The target was a TusA-related sulfurtransferase: MADRVLDYSGLKCPYPILKLSAQYPQFKQGEIIEVIGDCPTFEKDIKAWCQKLGKPILNIEKQGNKLKVTIRI

The starting binder was an antibody Fv: VH: EVQLVQSGAEVKKPGESLKISCKGSGYTSTNFIIGWVRQMPGKGLEWMGIINLDIDFIRYSPSFQGQVTISADKSITTAYLQWSSLKASDTAMYYCARLKFLENYLTVILWGQGTLVTVSS VL: DIVMTQTPLSSPVTLGQPASISCRSSQSLVYVSGKNVLSWLQQRPGQPPRLLIYEASKRFSGVPDRFSGSGAGTDFTLKISRVEAEDVGVYYCMQTLSSPFTFGGGTKVEIK

Co-folded model of the target and the binder:
Amino acid sequence: MADRVLDYSGLKCPYPILKLSAQYPQFKQGEIIEVIGDCPTFEKDIKAWCQKLGKPILNIEKQGNKLKVTIRI
Amino acid sequence: EVQLVQSGAEVKKPGESLKISCKGSGYTSTNFIIGWVRQMPGKGLEWMGIINLDIDFIRYSPSFQGQVTISADKSITTAYLQWSSLKASDTAMYYCARLKFLENYLTVILWGQGTLVTVSS
Amino acid sequence: DIVMTQTPLSSPVTLGQPASISCRSSQSLVYVSGKNVLSWLQQRPGQPPRLLIYEASKRFSGVPDRFSGSGAGTDFTLKISRVEAEDVGVYYCMQTLSSPFTFGGGTKVEIK
Repeated sequence: MADRVLDYSGLKCPYPILKLSAQYPQFKQGEIIEVIGDCPTFEKDIKAWCQKLGKPILNIEKQGNKLKVTIRI
Repeated sequence: EVQLVQSGAEVKKPGESLKISCKGSGYTSTNFIIGWVRQMPGKGLEWMGIINLDIDFIRYSPSFQGQVTISADKSITTAYLQWSSLKASDTAMYYCARLKFLENYLTVILWGQGTLVTVSS
Repeated sequence: DIVMTQTPLSSPVTLGQPASISCRSSQSLVYVSGKNVLSWLQQRPGQPPRLLIYEASKRFSGVPDRFSGSGAGTDFTLKISRVEAEDVGVYYCMQTLSSPFTFGGGTKVEIK
């Protein structure tokens, strides 16, 4: 079960990554988060974010036209 | 008091390089987002790109991709706009602008004083 | 890119009379919450721009109540109920819904 679910579906890029970054200081180390998005650069942006901050991606799952990315903080 | 203070006016020749700065002062804030805006003489405003200083995330407007470099030094809360080779058509006023989430949307809440760049032979 | 079209290009106004500025976007500016991601800026002669209105209709802190914004979707209006001498300048609409962010072409308000 994820500790947080961040549903950014419907948001235009790059809003998902900018909102995630704004919320990130509130997360605790070790939390499992799910981030959902459907804008064209979402997958690229979230992968780059995780790489920059050293946060492992645990799963990437397609949910219709949306992508759900599970991350350990 | 929160301010954006830009570097001073520049007079340059075509082909020269230039780096101008925009320093945030008067607050400590996470998720510091700066946009760069060009205003050519007698013309309107144009977004050039944005940078999130905390995660070094940069998004250029398509017409400026490859024409300028946006960068930052988050330790001094400063964003930069840089040209490797100036053209006469780069003559303009350049503003930095602070974007902040007001409720759920990015809004430009603060503008720097502007940096006039003049490029002529 | 979302194209922002302002009319009129110039709005000469008698002091104390109202002014009305129109902004039309090429795409809806409605965010998923139903709110419109549209701002209005004022640029006085020789000064940087300043924020007047955000979310189509909300006045920013310190902005006089003679400034009001309205509209939704693709059609937005900025009104100045009684133009004062200090209101001379160029007014821009701006969208920050989608990258690249874009401005309208500007409307010059001047006293006739």

The site centred on a helical surface of the target carrying Y15, L18, K19 and A22. Beside it lay a target loop from G10 to P14, and further helical residues D45, W49 and K52. Heavy-chain CDR-H3 covered the centre, CDR-H2 reached target D45 and K52 with salt bridges, and the light chain met the loop.

Numbering is sequential along each chain, and the reference means the best design so far. All structures and binding effects here are model predictions, so experiments might tell a different story.

## Design 1

Heavy-chain F101M and Y105I, with light-chain L97Y, ranked worse than the start. The methionine kept the phenylalanine's contacts with target Y15, L18 and K19 but lost A22. The other two positions kept their partners, and new contacts appeared elsewhere, so the cause was unclear.

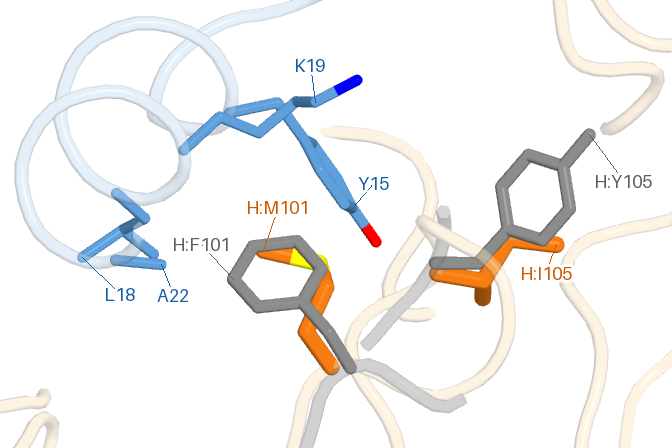
Heavy-chain F101M and Y105I beside target Y15, L18, K19 and A22, with old side chains gray, new ones orange and target residues blue. Here and below, any dashes link polar atoms that lie close in one sampled model; the text follows the consensus of the predictions, so the two can differ.

## Design 2

Heavy-chain I50L and F101Y, plus light-chain S99R, scored far below the reference. The complex could not be modelled reliably. A hydroxyl added to the ring covering target Y15 and L18 may have been costly to bury, but the other substitutions could also have been responsible.

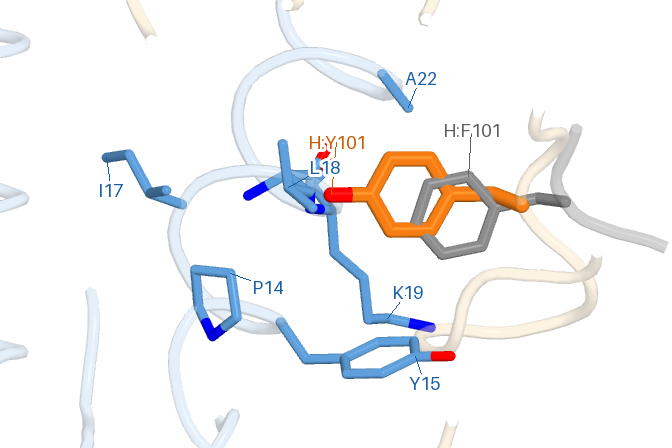
Heavy-chain F101Y, overlaid on the reference pose, near target Y15, L18, K19 and A22.

## Design 3

Heavy-chain I33D and I55V were predicted to be damaging. The valine retained target S21 and W49 and added L53. The aspartate, like the isoleucine before it, only grazed target L18, and a charge near that hydrophobic side chain was plausibly unfavorable.

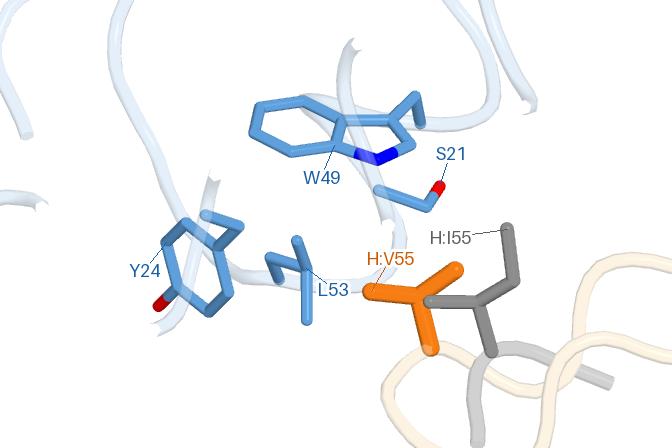
Heavy-chain I55V with target S21, Y24, W49 and L53.

## Design 4

Heavy-chain F57L with light-chain L97Y ranked better, and both entered the reference. The phenylalanine had touched target P14, I17, L18 and D45, while the smaller leucine rested on I17. The tyrosine kept the contact with target K12. Elsewhere, heavy-chain N52 settled against target L18 and heavy-chain Y105 against target Y15, so the benefit may have come from neighbors fitting more closely.

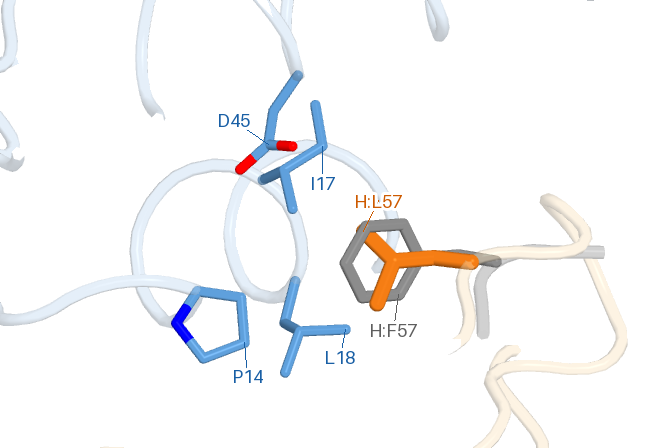
Heavy-chain F57L with target P14, I17, L18 and D45.

## Design 5

Heavy-chain I55V and Y105N were expected to reduce affinity sharply. The valine stayed on target W49 but exchanged S21 for K52 and L53. The asparagine hardly reached target Y15, where the tyrosine had packed, suggesting that the ring's broad surface was missed.

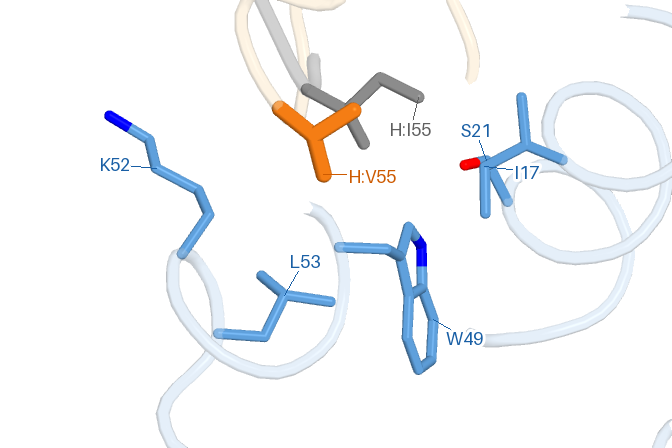
Heavy-chain I55V among target S21, W49, K52 and L53.

## Design 6

Heavy-chain Y105N, now paired with light-chain Y31F, scored below the reference. Again the asparagine gave up packing against target Y15. The phenylalanine touched target L11 and Y15, but without a hydroxyl it could not keep the tyrosine's hydrogen bond to the target K12 backbone. Either loss could have mattered.

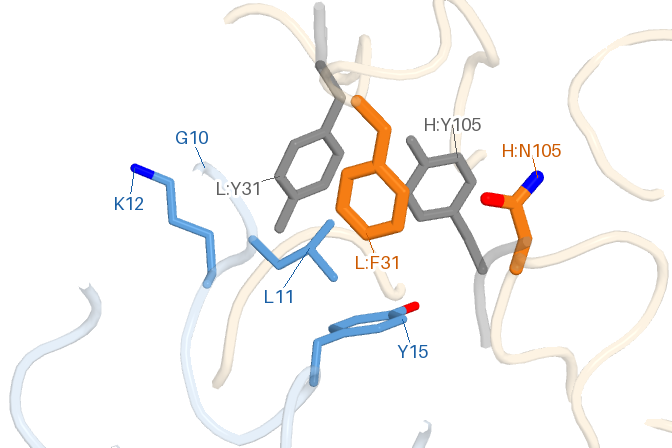
Light-chain Y31F and heavy-chain Y105N near target L11, K12 and Y15.

## Design 7

With heavy-chain D56E and F101V and light-chain T96F, the antibody was expected to be a much weaker binder. The glutamate preserved the salt bridge to target K52, and the light-chain backbone still bonded to target Y15. The short valine, however, lost Y15, perhaps leaving the centre underfilled.

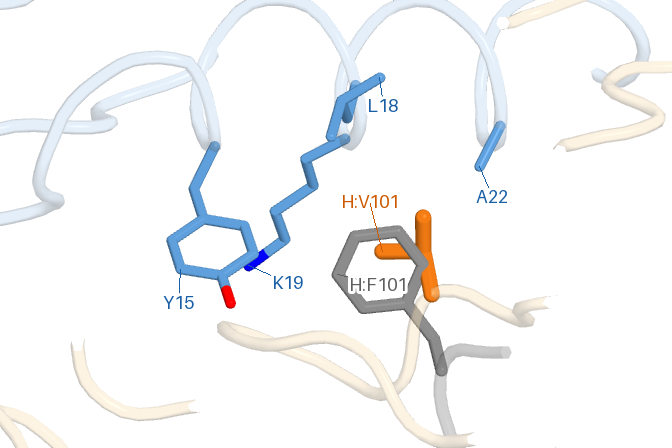
Heavy-chain F101V facing target Y15, L18, K19 and A22.

## Design 8

Heavy-chain D56R and L106W ranked far worse, and no dependable pose emerged. The arginine put a positive charge where aspartate had paired with target K52, inviting repulsion. The tryptophan may have crowded target Y15, which the leucine had held through both packing and a backbone hydrogen bond.

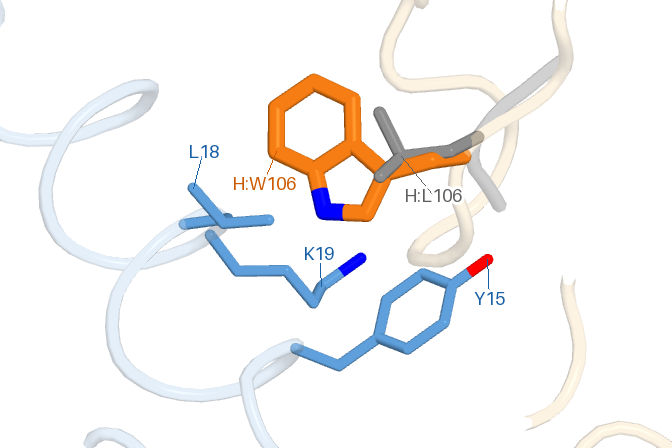
Heavy-chain L106W, overlaid on the reference pose, near target Y15, L18 and K19.

## Design 9

Heavy-chain D54Y and L106Y were predicted to be severely damaging. The binding geometry was too uncertain to read contacts from. The aspartate had only brushed target K52, whereas the leucine had sat against target Y15, so crowding there was again a possible explanation.

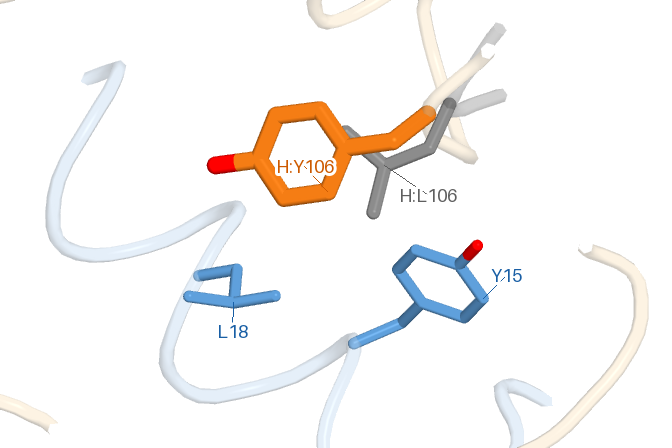
Heavy-chain L106Y beside target Y15 and L18.

## Design 10

Heavy-chain N52E with light-chain T96Y scored below the reference. The first position still lay against target L18, and the second kept its backbone bond to target Y15. These contacts did not explain the drop, although a charge beside leucine may have carried a cost.

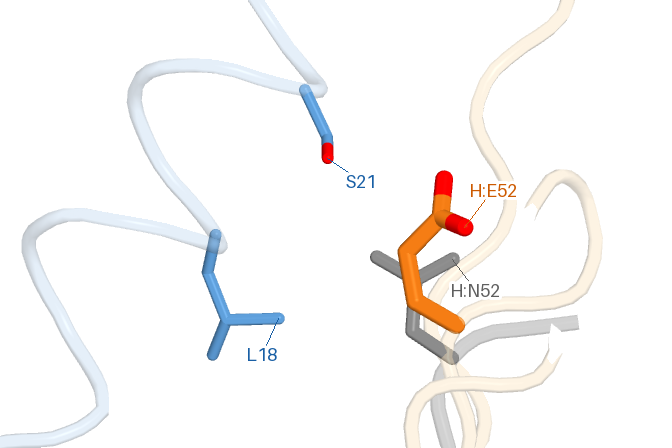
Heavy-chain N52E beside target L18 and S21.

## Design 11

Heavy-chain I33F and N104W, with light-chain T96F, were predicted to be tolerated, ranking about level with the reference, which stayed in place. The heavy-chain phenylalanine gained packing on target L18 and A22, and the tryptophan traded a backbone bond to target K19 for packing on Y8, L11 and K19. Meanwhile, heavy-chain D56 exchanged its salt bridge to target K52 for a backbone hydrogen bond. Gains and losses may have cancelled.

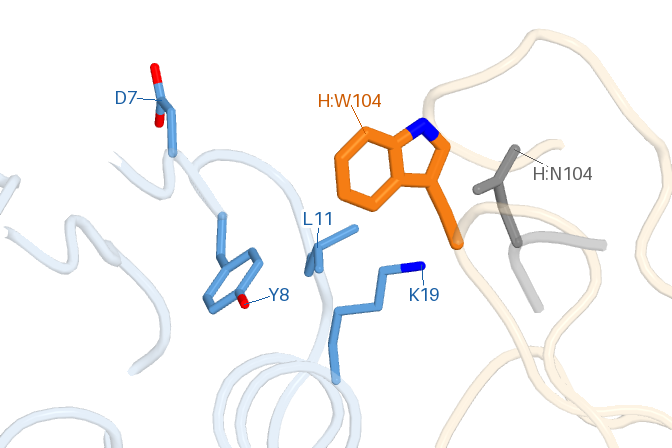
Heavy-chain N104W with target D7, Y8, L11 and K19.

## Design 12

Heavy-chain N52H and F101M, with light-chain S98E, were expected to enhance affinity, and all were carried forward. The histidine kept target L18 and added S21. The glutamate formed a salt bridge with target K12, where serine had only packed. This time the methionine preserved all the phenylalanine's partners, including target A22. Charge pairing was a plausible contributor, though it was never tested alone.

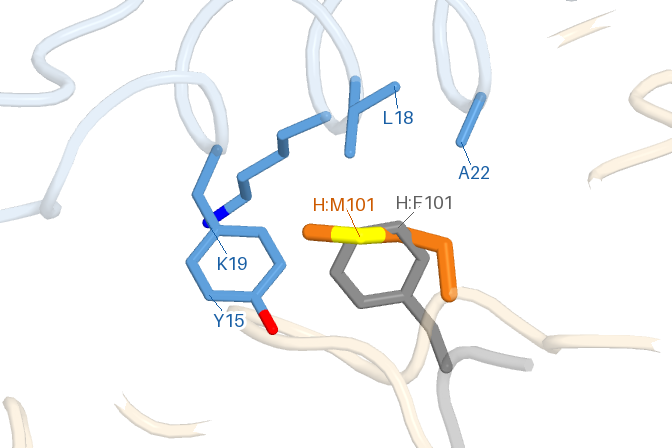
Heavy-chain F101M against target Y15, L18, K19 and A22.

## Design 13

Heavy-chain I33R, N104H and Y105R scored far below the new reference, with no trustworthy placement on the target. The asparagine had hydrogen-bonded to target K19, and the tyrosine had leaned on target Y15. Adding arginines near a partly hydrophobic surface that already carried lysines was probably a poor match.

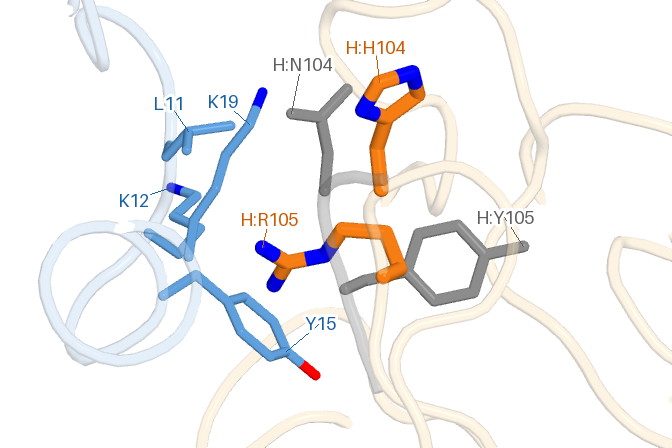
Heavy-chain N104H and Y105R, overlaid on the reference pose, near target L11, K12, Y15 and K19.

## Design 14

Heavy-chain D56Y and Y105L were expected to reduce affinity greatly. The new tyrosine lost the aspartate's salt bridge to target K52 and found no lasting partner, while the leucine only skimmed target Y15. Heavy-chain M101 also lost target K19 and A22, suggesting that the disturbance spread to the centre.

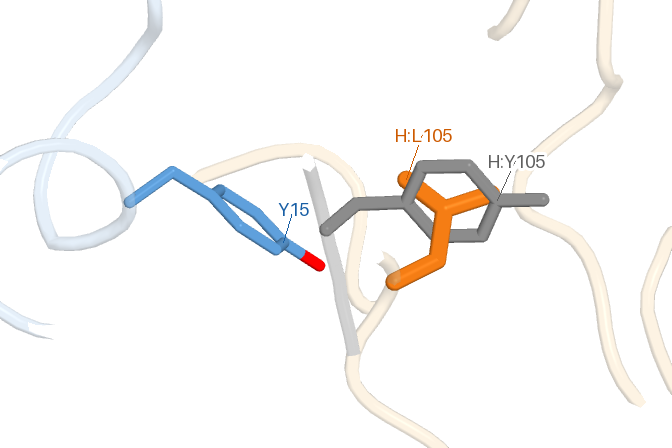
Heavy-chain Y105L beside target Y15.

## Design 15

Heavy-chain H52N, with light-chain E98D and F101Y, ranked worse. Returning to asparagine lost target S21, and the aspartate, one carbon shorter than glutamate, no longer formed a salt bridge with target K12. The tyrosine gained a hydrogen bond to target Y15, but heavy-chain L106 lost its own. Any of these losses could have contributed.

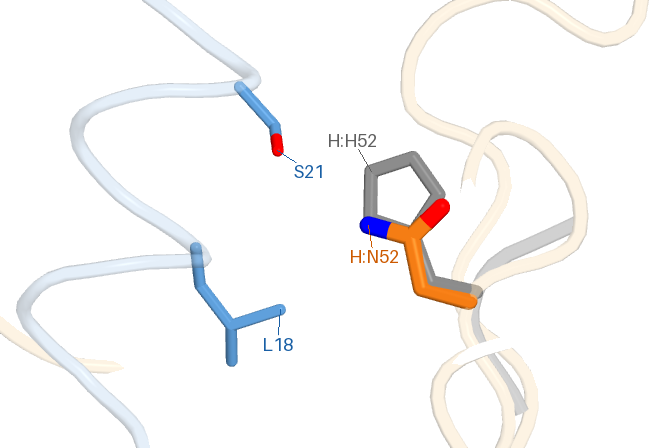
Heavy-chain H52N beside target L18 and S21.

## Design 16

Heavy-chain F32I, with light-chain R59Q and S99L, scored above the reference and replaced it. The leucine rested on target P14, where the serine had held no stable contact, matching a hydrophobic side chain to the proline ring. The other two positions had no consistent target contact before or after, though indirect effects remained possible.

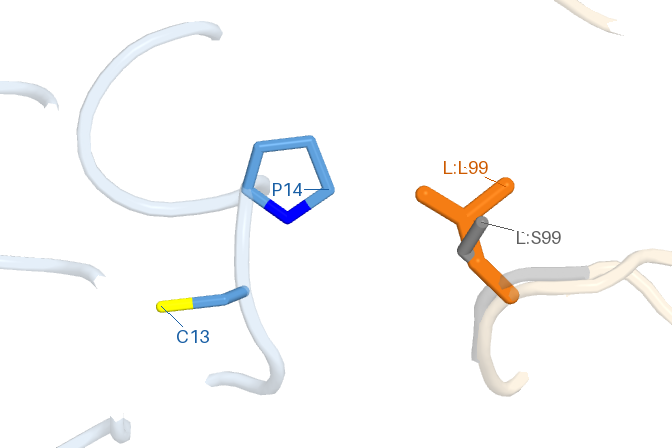
Light-chain S99L beside target C13 and P14.

## Design 17

Heavy-chain R59H and M101Q, plus light-chain T96W, were expected to give a much weaker binder. The histidine touched target P14 and T41 but replaced the salt bridge to target D45 with a hydrogen bond. The polar glutamine kept target L18 and bonded to its backbone, yet lost Y15, K19 and A22. The new bonds apparently did not repay the lost charge pairing and packing.

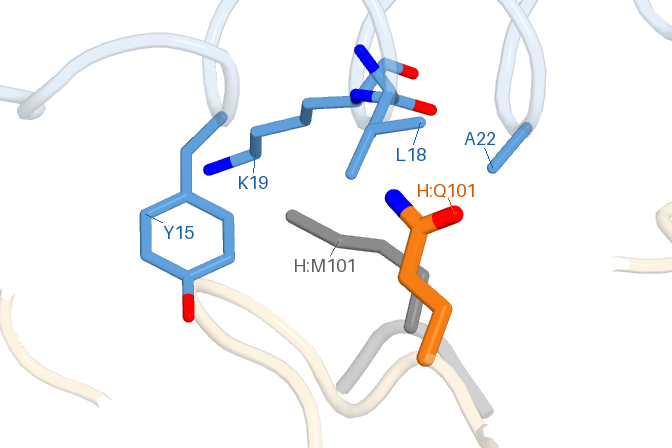
Heavy-chain M101Q facing target Y15, L18, K19 and A22.

## Design 18

Heavy-chain E103L and L106F, with light-chain Y31L, ranked far worse. The heavy-chain phenylalanine preserved the contacts with target Y15 and L18, and heavy-chain L103 gained a backbone bond to target K19. The clearest loss was the light-chain tyrosine, whose packing on target L11, K12 and Y15 vanished along with its hydrogen bond.

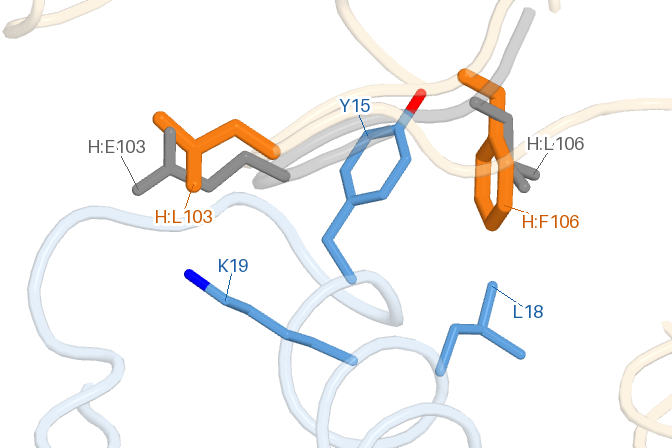
Heavy-chain L106F and E103L near target Y15, L18 and K19.

## The resulting antibody

Design 16 was the overall best, ranking far better than the start. It carried heavy-chain F32I, N52H, F57L and F101M, and light-chain R59Q, L97Y, S98E and S99L, and its interface was predicted with confidence.

Its sequence was: VH: EVQLVQSGAEVKKPGESLKISCKGSGYTSTNIIIGWVRQMPGKGLEWMGIIHLDIDLIRYSPSFQGQVTISADKSITTAYLQWSSLKASDTAMYYCARLKMLENYLTVILWGQGTLVTVSS VL: DIVMTQTPLSSPVTLGQPASISCRSSQSLVYVSGKNVLSWLQQRPGQPPRLLIYEASKQFSGVPDRFSGSGAGTDFTLKISRVEAEDVGVYYCMQTYELPFTFGGGTKVEIK

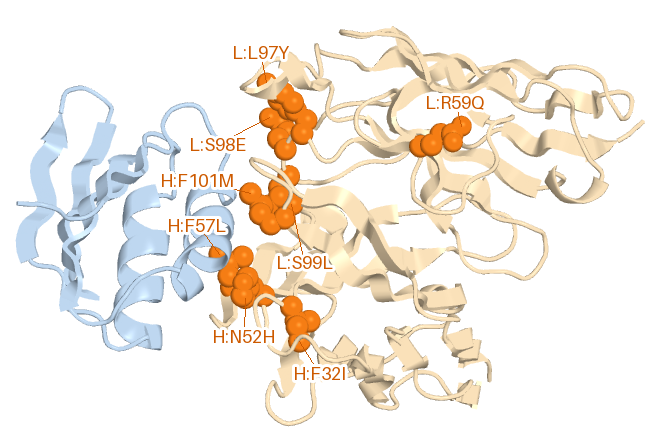
The whole final complex, with the target pale blue, the binder pale orange and side chains that differ from the start as orange spheres.

Because substitutions always came in groups, the lessons for single positions are inferences. At the centre, the predictions favored hydrophobic cover for target Y15, L18, K19 and A22: methionine or phenylalanine at heavy-chain 101, tyrosine at heavy-chain 105 and leucine at heavy-chain 106. Nearby, the best design used heavy-chain H52 against target L18 and S21, and heavy-chain I55 against target W49.

Along the target loop, they favored light-chain Y31, with both its ring and its hydroxyl, and leucines at heavy-chain 57 and light-chain 99 against target P14. Around the rim, they favored opposite charges with enough reach: heavy-chain D56 for target K52, heavy-chain R59 for target D45, and light-chain E98 for target K12.

The predictions argued against aromatic bulk at heavy-chain 106, small or polar replacements at heavy-chain 101, charges at heavy-chain 33, and removing heavy-chain Y105 or light-chain Y31. Aromatics at light-chain 96, which bonded through its backbone, appeared in no improved design. Overall, they favored a snug hydrophobic centre around target Y15 and L18, bordered by matched charges.